Q: The target is the arrestin C-terminal-like domain-containing protein from Rotaria sp. Silwood1.

Target sequence: MIHLGTNETLYLTVFPRVNLLNNPQCLISSVFGNHNRKDVTLKGNIYKLGYVPGEMITGILEIENPRKILLKQVYLSLIQHYRIECNTGKETIIQTILPTIVNTKQEHITEKFSIAIPLTYLAPSYEFHGGFQHMANVHVNYILEFDVKAEGMFTNFDVNIPITLATESDTNLNEYKLNHPTNWLPNSISYHPETITPAE

Starting nanobody, numbered sequentially along the chain: EVQLVESGGGLVQPGGSLRLSCVGSGRISEIYSTGWYRQAPGQEPEFLARIRFTGYTDYADSVKGRFTISRDLAKSTVYLQMDYLKPEDTAVYYCNAQSLFGREDAWGQGTQVTVSS

The two are predicted to dock like this:
């Protein structure tokens, strides 16, 4: 532990810059789907897999419910998964429900979904292998989860979609040319030596 | 496609231990989670434990403290260590894998565990 000033401890967290242009496969649409044992099927398209904080994750989904069982709710969540050496955890960043899918037995549902990524300071998606003090392995991943709640036993199911959360995108580059910074994160990284952040 | 093969079942006395193994092959790099379920004759399937792609684990209350899920990524294997076994643990044990994007789940063939004196 290194002390700064008079017997106080300061913990610093450093996040890398992540640019969506370096991962072009996250900028194209992807299909997803799953089903339960009662033939309820959720399938759809997510319009892209890579985002920055403040963006809206959007897409379209279809639900088939040929046996007309009760669909109670569909939760839509953005979940951060992390591992720091042996320590793992997860944090629900934001959760909502699909408002048109509440206590319904409809056979066919088609609709757009959306969920806003908070404009808070969020760690980007990254892997780090190296030594801050010791040879440490750090992984941060994001998952968009659809969680389908239905009547009956063993009828609930989910779909888990990997999301790349970045600090930069080509949209920021284009808007920066006109009126926006190259890094739209609230913290002015250009003023901190190499993205130093206060201990939390 | 993901293929799963369980092993390690058998006959054990009450209070004994067994370790089940689940070896995965195929498109295992896209696995989001791997877990264990069991089903006794005439009973509904029961969730036991799950390990997620990060190593994060979940346990059913009924086995917490007695069962431990773990993995060896180099061997593409997930383990279920079962300690202090009771006759009520007698069942066929199944391994399950869930992939990212919600593609078809994979299930193993099952392995019989019998706890009797």
């Amino acid at each position: 532990m290194i002390h700064l000033g008079t017997n106080e401890t300061l913990y610093l967290t450093v996040f890398p810059r992540v640019n969506l242009l370096n991962n072009p496969q996250c900028l194209i649409s992807s299909v997803f789907g799953n089903h339960n044992r009662k033939d309820v099927t959720l399938k759809g398209n997510i319009y892209k897999l890579g985002y920055v904080p403040g963006e809206m994750i959007t897409g379209i989904l279809e639900i088939e419910n040929p046996r007309k069982i009760l669909l109670k709710q569909v939760y839509l969540s953005l979940i951060q998964h992390y591992r720091i050496e042996c320590n793992t955890g997860k944090e629900t960043i934001i959760q909502t429900i699909l408002p048109t899918i509440v206590n319904t037995k409809q056979e066919h549902i088609t609709e757009k979904f959306s969920i806003a990524i908070p404009l808070t300071y969020l760690a980007p998606s990254y892997e780090f292998h190296g030594g801050f003090q010791h040879m440490a392995n750090v992984h941060v991943n994001y998952i968009l989860e659809f969680d389908v709640k239905a009547e009956g036993m063993f009828t609930n199911f989910d779909v888990n979609i990997p999301i790349t959360l970045a600090t930069e995108s080509d949209t920021n580059l284009n808007e920066y040319k006109l009126n926006h910074p190259t890094n739209w994160l609230p913290n002015s990284i250009s003023y901190h030596p190499e993205t130093i952040t206060p201990a939390e | 496609e993901v293929q799963l093969v369980e092993s390690g079942g058998g006959l054990v006395q009450p209070g004994g231990s067994l370790r089940l193994s689940c070896v995965g092959s195929g498109r295992i790099s896209e696995i989001y989670s791997t877990g264990w379920y069991r089903q006794a004759p005439g009973q509904e399937p029961e969730f036991l434990a799950r390990i997620r792609f990060t190593g994060y684990t979940d346990y059913a209350d009924s086995v917490k403290g007695r069962f431990t899920i773990s993995r060896d990524l180099a061997k593409s294997t997930v383990y279920l260590q079962m300690d202090y076994l009771k006759p009520e643990d007698t069942a066929v044990y199944y391994c399950n894998a869930q992939s990212l994007f919600g593609r078809e789940d994979a299930w193993g063939q099952g392995t019989q565990v019998t706890v009797s004196s």

A: All structures and changes in binding here are computed, not measured.

Q: Will the target be bound less tightly after the binder swap E104Y?

A: No, more tightly, by prediction. E104 in CDR3 only grazes target H35, and tyrosine makes no lasting contact, so the contacts don't explain the gain. This variant becomes the template, the best design so far, on which further swaps are made.

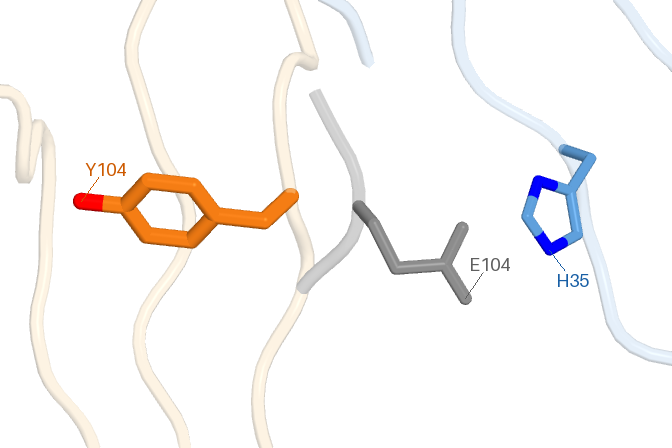
E104Y near target H35, with the old side chain gray, the new one orange and target residues blue. Dashes in these pictures mark polar contacts in a single prediction; the description keeps to bonds found in a majority of the models.

Q: Is L100I predicted to improve on the template?

A: No, it is a large step backward. L100 in CDR3 rests against target P162, but with isoleucine no reliable binding pose emerges. Isoleucine is just as hydrophobic, so its branching nearer the backbone may be the problem.

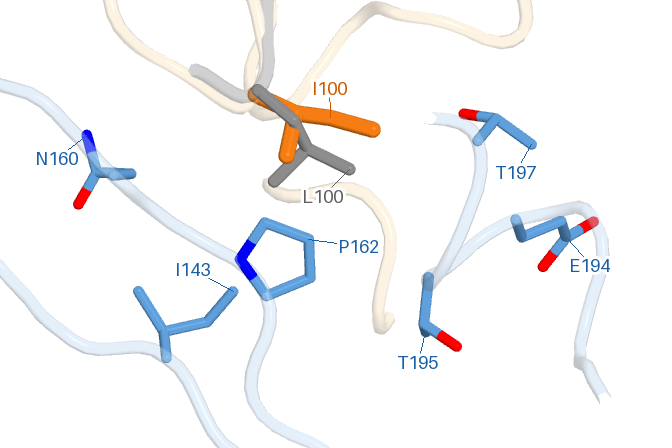
L100I on the template's pose, near target I143, N160 and P162.

Q: Is E30S/Y104P better, worse or the same for binding?

A: Much worse, as modelled, with no dependable pose. Neither E30 in CDR1 nor Y104 holds a steady target contact. Loop shape could be involved, but the two effects can't be separated here.

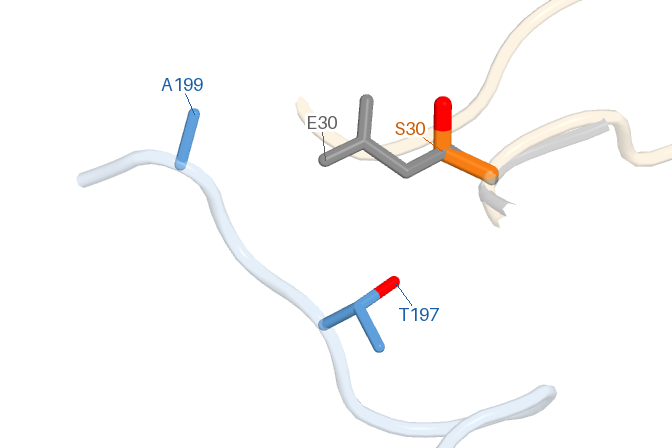
E30S on the template's pose, near target T197 and A199.

Q: With E30S/Q98K/Y104P, would the binder hold on more firmly?

A: No, far less firmly, the predictions say. Q98 in CDR3 brushes target D158, and lysine offers a complementary charge, yet adding it to the previous pair leaves the pose uncertain.

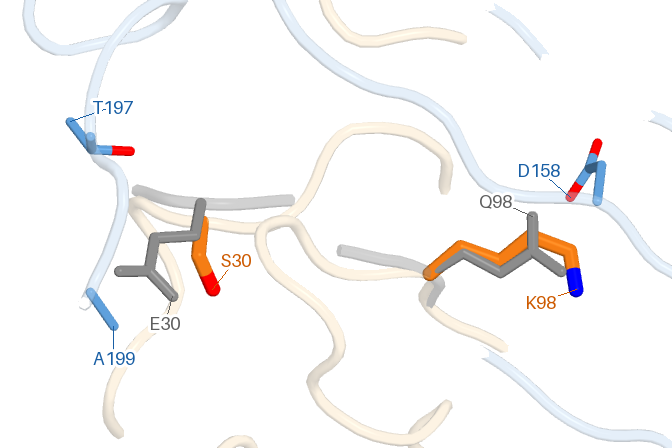
Q98K and E30S on the template's pose, near target D158, T197 and A199.

Q: Does E30S/L100F/Y104P damage the interface?

A: Yes, predicted binding suffers badly, and again no pose is convincing. Phenylalanine puts a larger ring where L100 meets target P162, but the other two swaps already fare poorly without it, so its own effect is unknown.

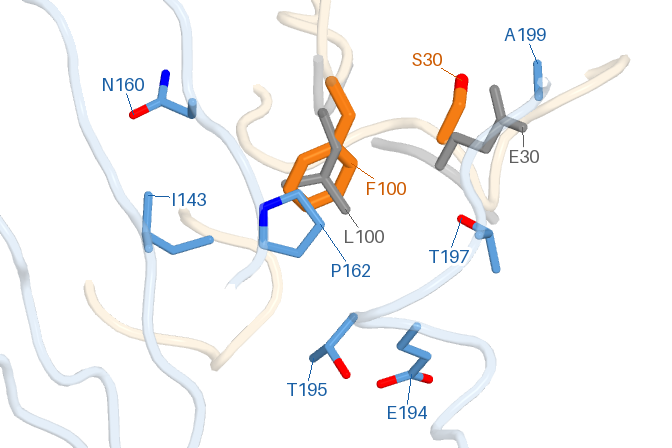
L100F and E30S on the template's pose, near target N160, P162 and T197.

Q: Will binding be weaker after Q98K alone?

A: Yes, it is predicted to be weaker. Like glutamine, lysine only skims target D158. An opposite charge nearby does not guarantee a salt bridge, and none forms in this variant.

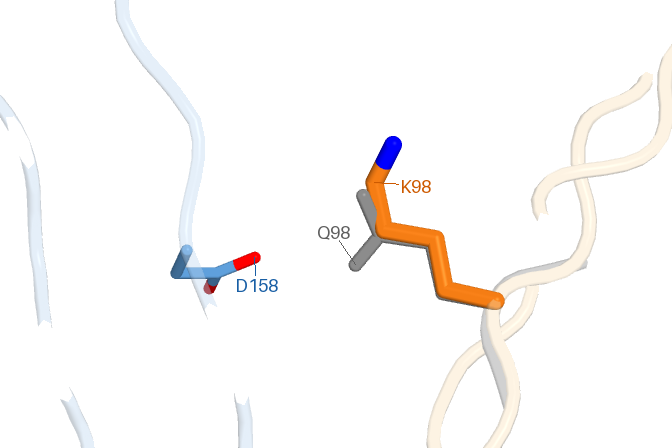
Q98K beside target D158.

Q: Is E30S alone expected to be an improvement?

A: No, a major setback, with no trustworthy pose. E30 has no steady target contact, so the contacts give no reason. This swap could by itself account for the losses in the earlier combinations containing it.

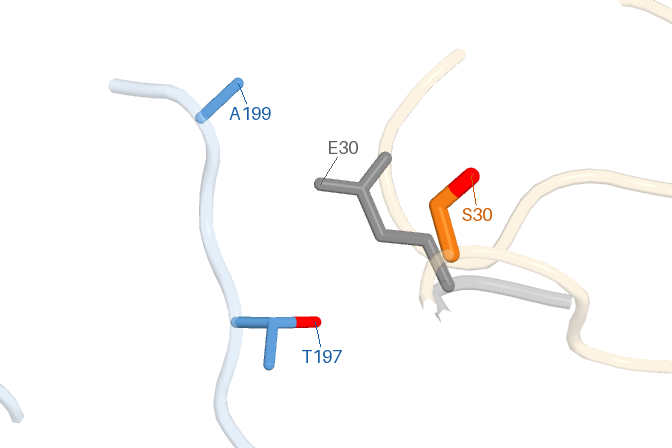
E30S on the template's pose, near target T197 and A199.

Q: How does T54N/L100I compare with the template?

A: It is predicted to be far worse, and the binder cannot be placed reliably. T54 in CDR2 lies against target H81, and asparagine is more polar. But L100I alone is similarly costly, so little can be said about T54N.

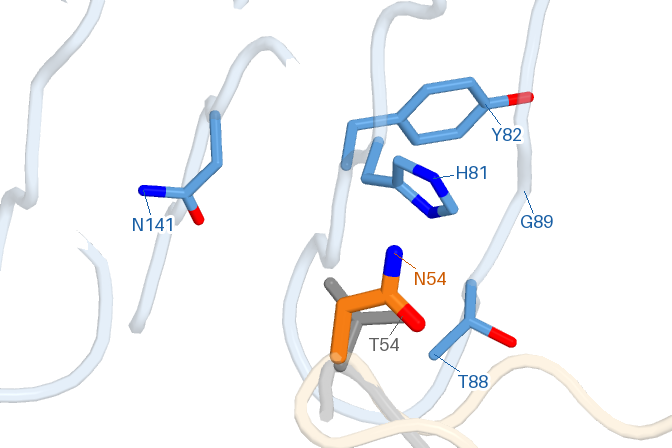
T54N on the template's pose, near target H81, Y82 and T88.

Q: Would F101K give a firmer hold?

A: No, a much looser one is computed, without a credible pose. F101 in CDR3 nestles among target F32, L49, I161 and P162, while its backbone hydrogen-bonds to the backbones of target G33 and N160. Lysine removes the ring and brings charge to a hydrophobic patch, probably undermining that anchor.

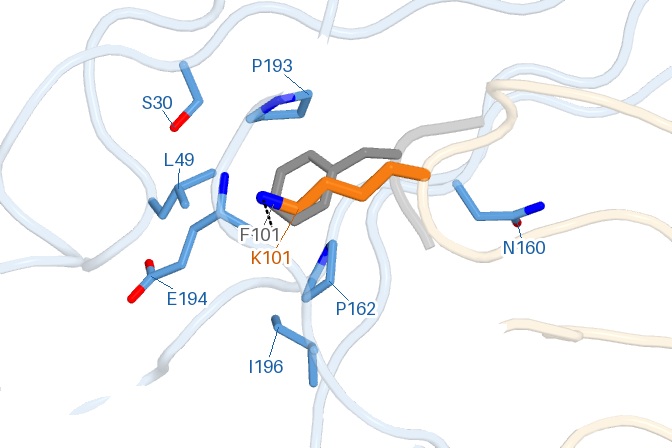
F101K near target S30, L49, N160 and P162.

Q: Does R27A harm the interface?

A: No, predicted binding holds. Neither arginine nor alanine at this CDR1 position keeps contact with the target, so the long charged side chain seems dispensable. With nothing gained, the template stays.

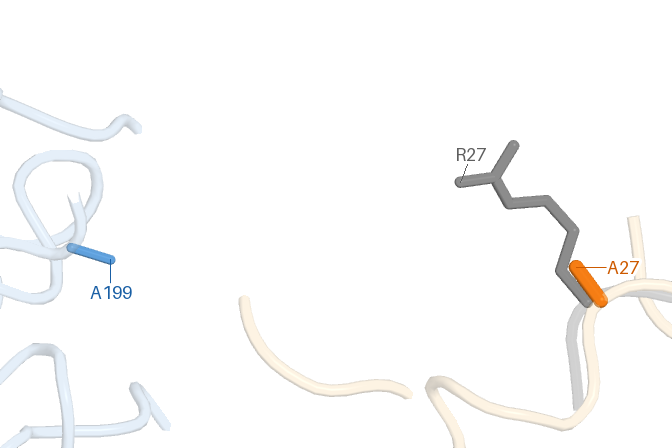
R27A near target A199.

Q: Will the target be held less tightly after Y56H?

A: Yes, far less tightly in the model, and the pose becomes uncertain. Y56 in CDR2 lies along target strand residues T88, G89 and K90. Glycine leaves the strand open to a broad ring, which smaller, more polar histidine may cover poorly.

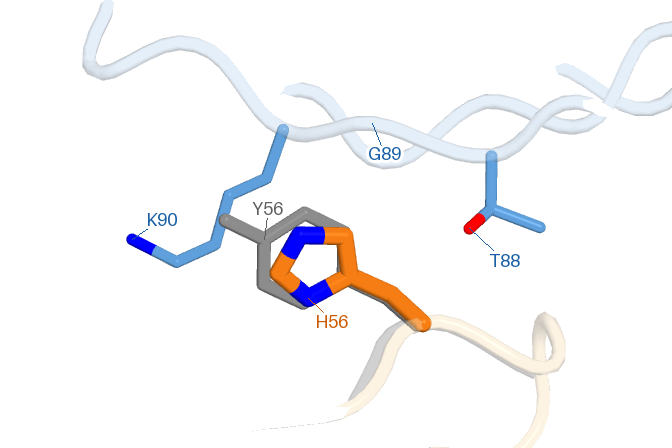
Y56H on the template's pose, near target T88, G89 and K90.

Q: Is E30S/R52Y predicted to be a step forward?

A: Yes, an improvement. R52 in CDR2 places a positive charge near target K90, whereas tyrosine removes that likely repulsion and fits against target H81 and K90. S30 makes no steady contact, and binder F53 loses touch with target I143. Since E30S alone is so costly, R52Y appears responsible for the gain. Both swaps enter the template.

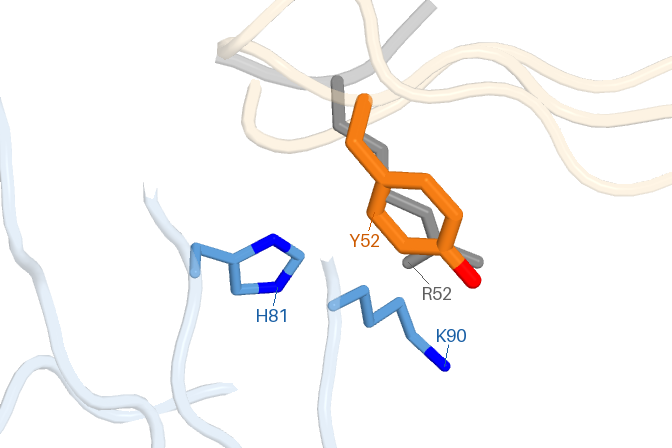
R52Y beside target H81 and K90.

Q: Is Q98K/R103P/Y104P better, worse or the same?

A: Better, by prediction. Q98 hydrogen-bonds to target D158 in the template, and K98 now rests against it in a salt bridge. R103 grazes target V31 and G33, and P103 similarly grazes target G33 and N34. P104 gains contact with target H35, and the backbone of binder G102 gains a hydrogen bond to target N34.

The prolines may stiffen CDR3 in a shape that suits lysine, which forms no bridge when introduced alone into the earlier template. No single swap can be credited, and all three are carried forward.

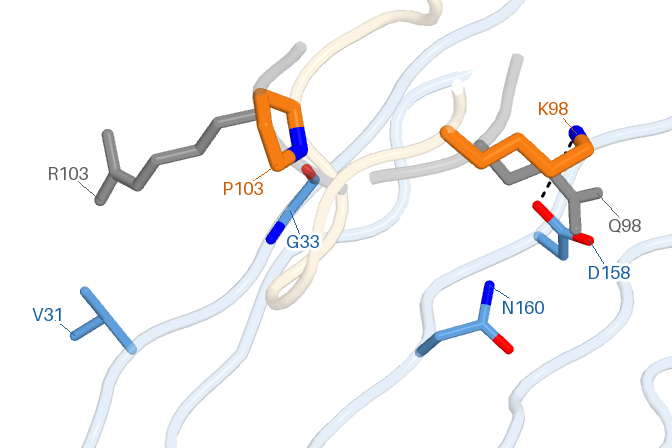
Q98K and R103P near target V31, G33, D158 and N160.

Q: Would S30D/I31D/D58F tighten the binder's grip?

A: No, the predicted grip is far weaker, with no settled pose. CDR1 gains two negative charges and CDR2 trades one for a ring. None of the original residues steadily touches the target, leaving the cause unclear.

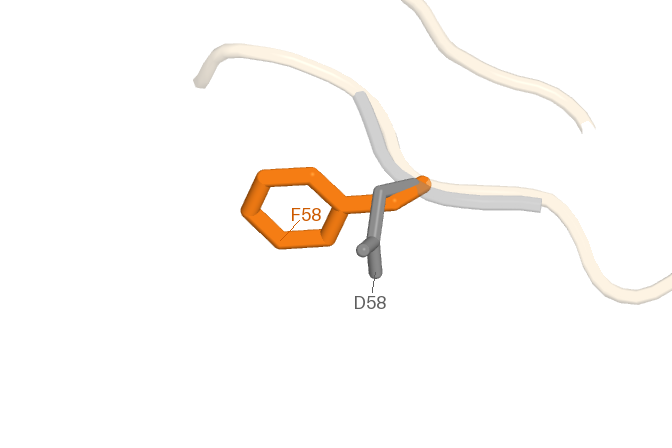
D58F on the template's pose, with no target residue close enough to draw.

Q: Does G102K damage the interface?

A: Yes, binding is expected to suffer. Lysine reaches target V31, F32 and G33, and binder L100 picks up target N160. However, the backbone hydrogen bond from position 102 to target N34 disappears, and binder F101 loses target F32. The added contacts apparently don't repay those losses.

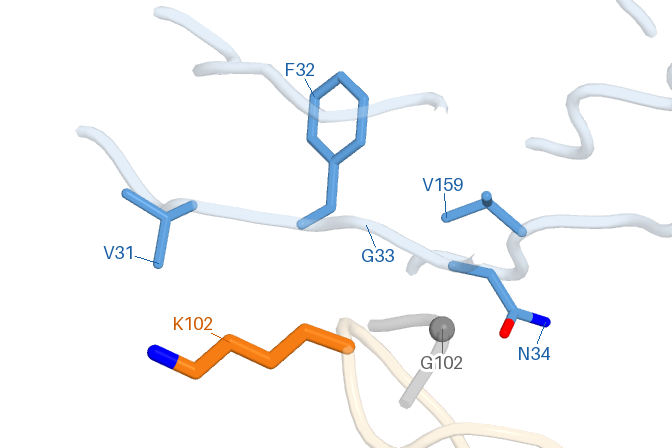
G102K near target V31, F32, G33 and N34.

Q: Will binding weaken after F53Y/G102P?

A: Yes, according to the prediction. F53 in CDR2 touches target H81 and N141, while tyrosine keeps the first and trades the second for packing and a hydrogen bond with target H139. P102 loses the bond to target N34, and binder F101 loses its backbone bond to target G33.

The pose shifts, bringing framework P45 against target M153, and framework Y94 and W107 against target F154. Proline's constrained backbone may disturb CDR3, though neither swap is isolated.

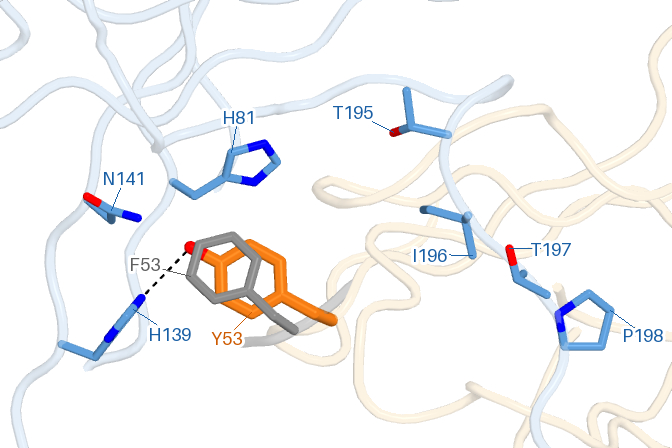
F53Y near target H81, H139 and N141.

Q: Is I31D predicted to improve on the template?

A: No, it is a severe step backward, leaving no reliable pose. I31 has no steady target contact, but may support CDR1 in a way charged aspartate cannot. This swap could alone explain the loss with S30D/I31D/D58F.

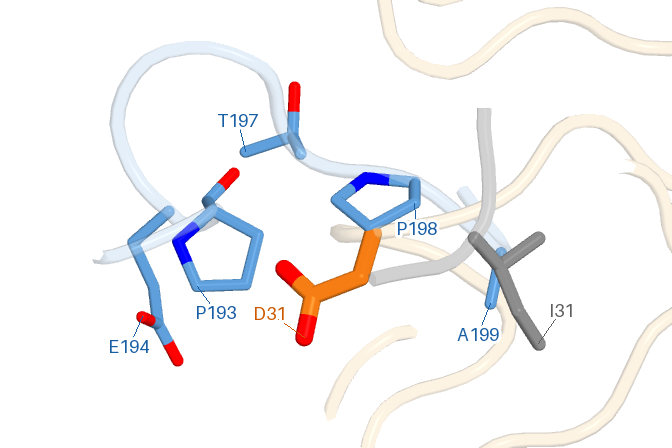
I31D on the template's pose, near target E194, T197 and P198.

Q: Is I31V better, worse or the same?

A: About the same, as computed, so the template stays. Valine also makes no lasting target contact. It preserves a branched hydrophobic side chain, consistent with a supporting role in the loop.

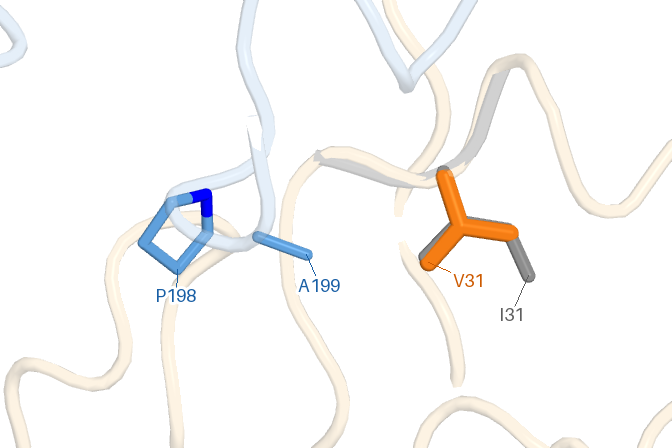
I31V near target P198 and A199.

Q: Which design comes out best overall?

A: The one carrying E30S/R52Y/Q98K/R103P/E104P relative to the start. It is predicted to bind far better than the starting nanobody, and its interface is modelled with confidence.

Its sequence: EVQLVESGGGLVQPGGSLRLSCVGSGRISSIYSTGWYRQAPGQEPEFLARIYFTGYTDYADSVKGRFTISRDLAKSTVYLQMDYLKPEDTAVYYCNAKSLFGPPDAWGQGTQVTVSS

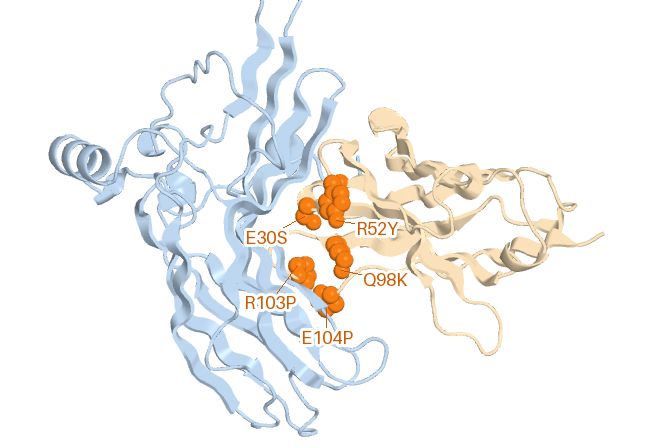
The final complex, with the target pale blue, the binder pale orange and side chains that differ from the start as orange spheres.

Q: What does this target want from a binder?

A: The predictions favor a hydrophobic anchor in CDR3: binder F101 in the patch around target F32, L49, I161 and P162, with its backbone bonds intact, and leucine at binder position 100. They favor glycine at 102, whose backbone bonds to target N34, and the combination of binder K98, P103 and P104, with the lysine bridging to target D158.

Around target H81 and the T88 to K90 strand, they favor aromatic rings, especially tyrosines at binder positions 52 and 56. Binder Y32, F53 and T54 also meet target H81, and framework E44 and P45 touch target M153 and F154, though none of these binder residues is varied alone.

They disfavor positive charge facing target K90, lysine at binder position 101 or 102, isoleucine at 100 and histidine at 56. Positions without steady contacts need care too: binder position 31 accepts valine but not aspartate, and serine at 30 fares well only in designs that also carry Y52.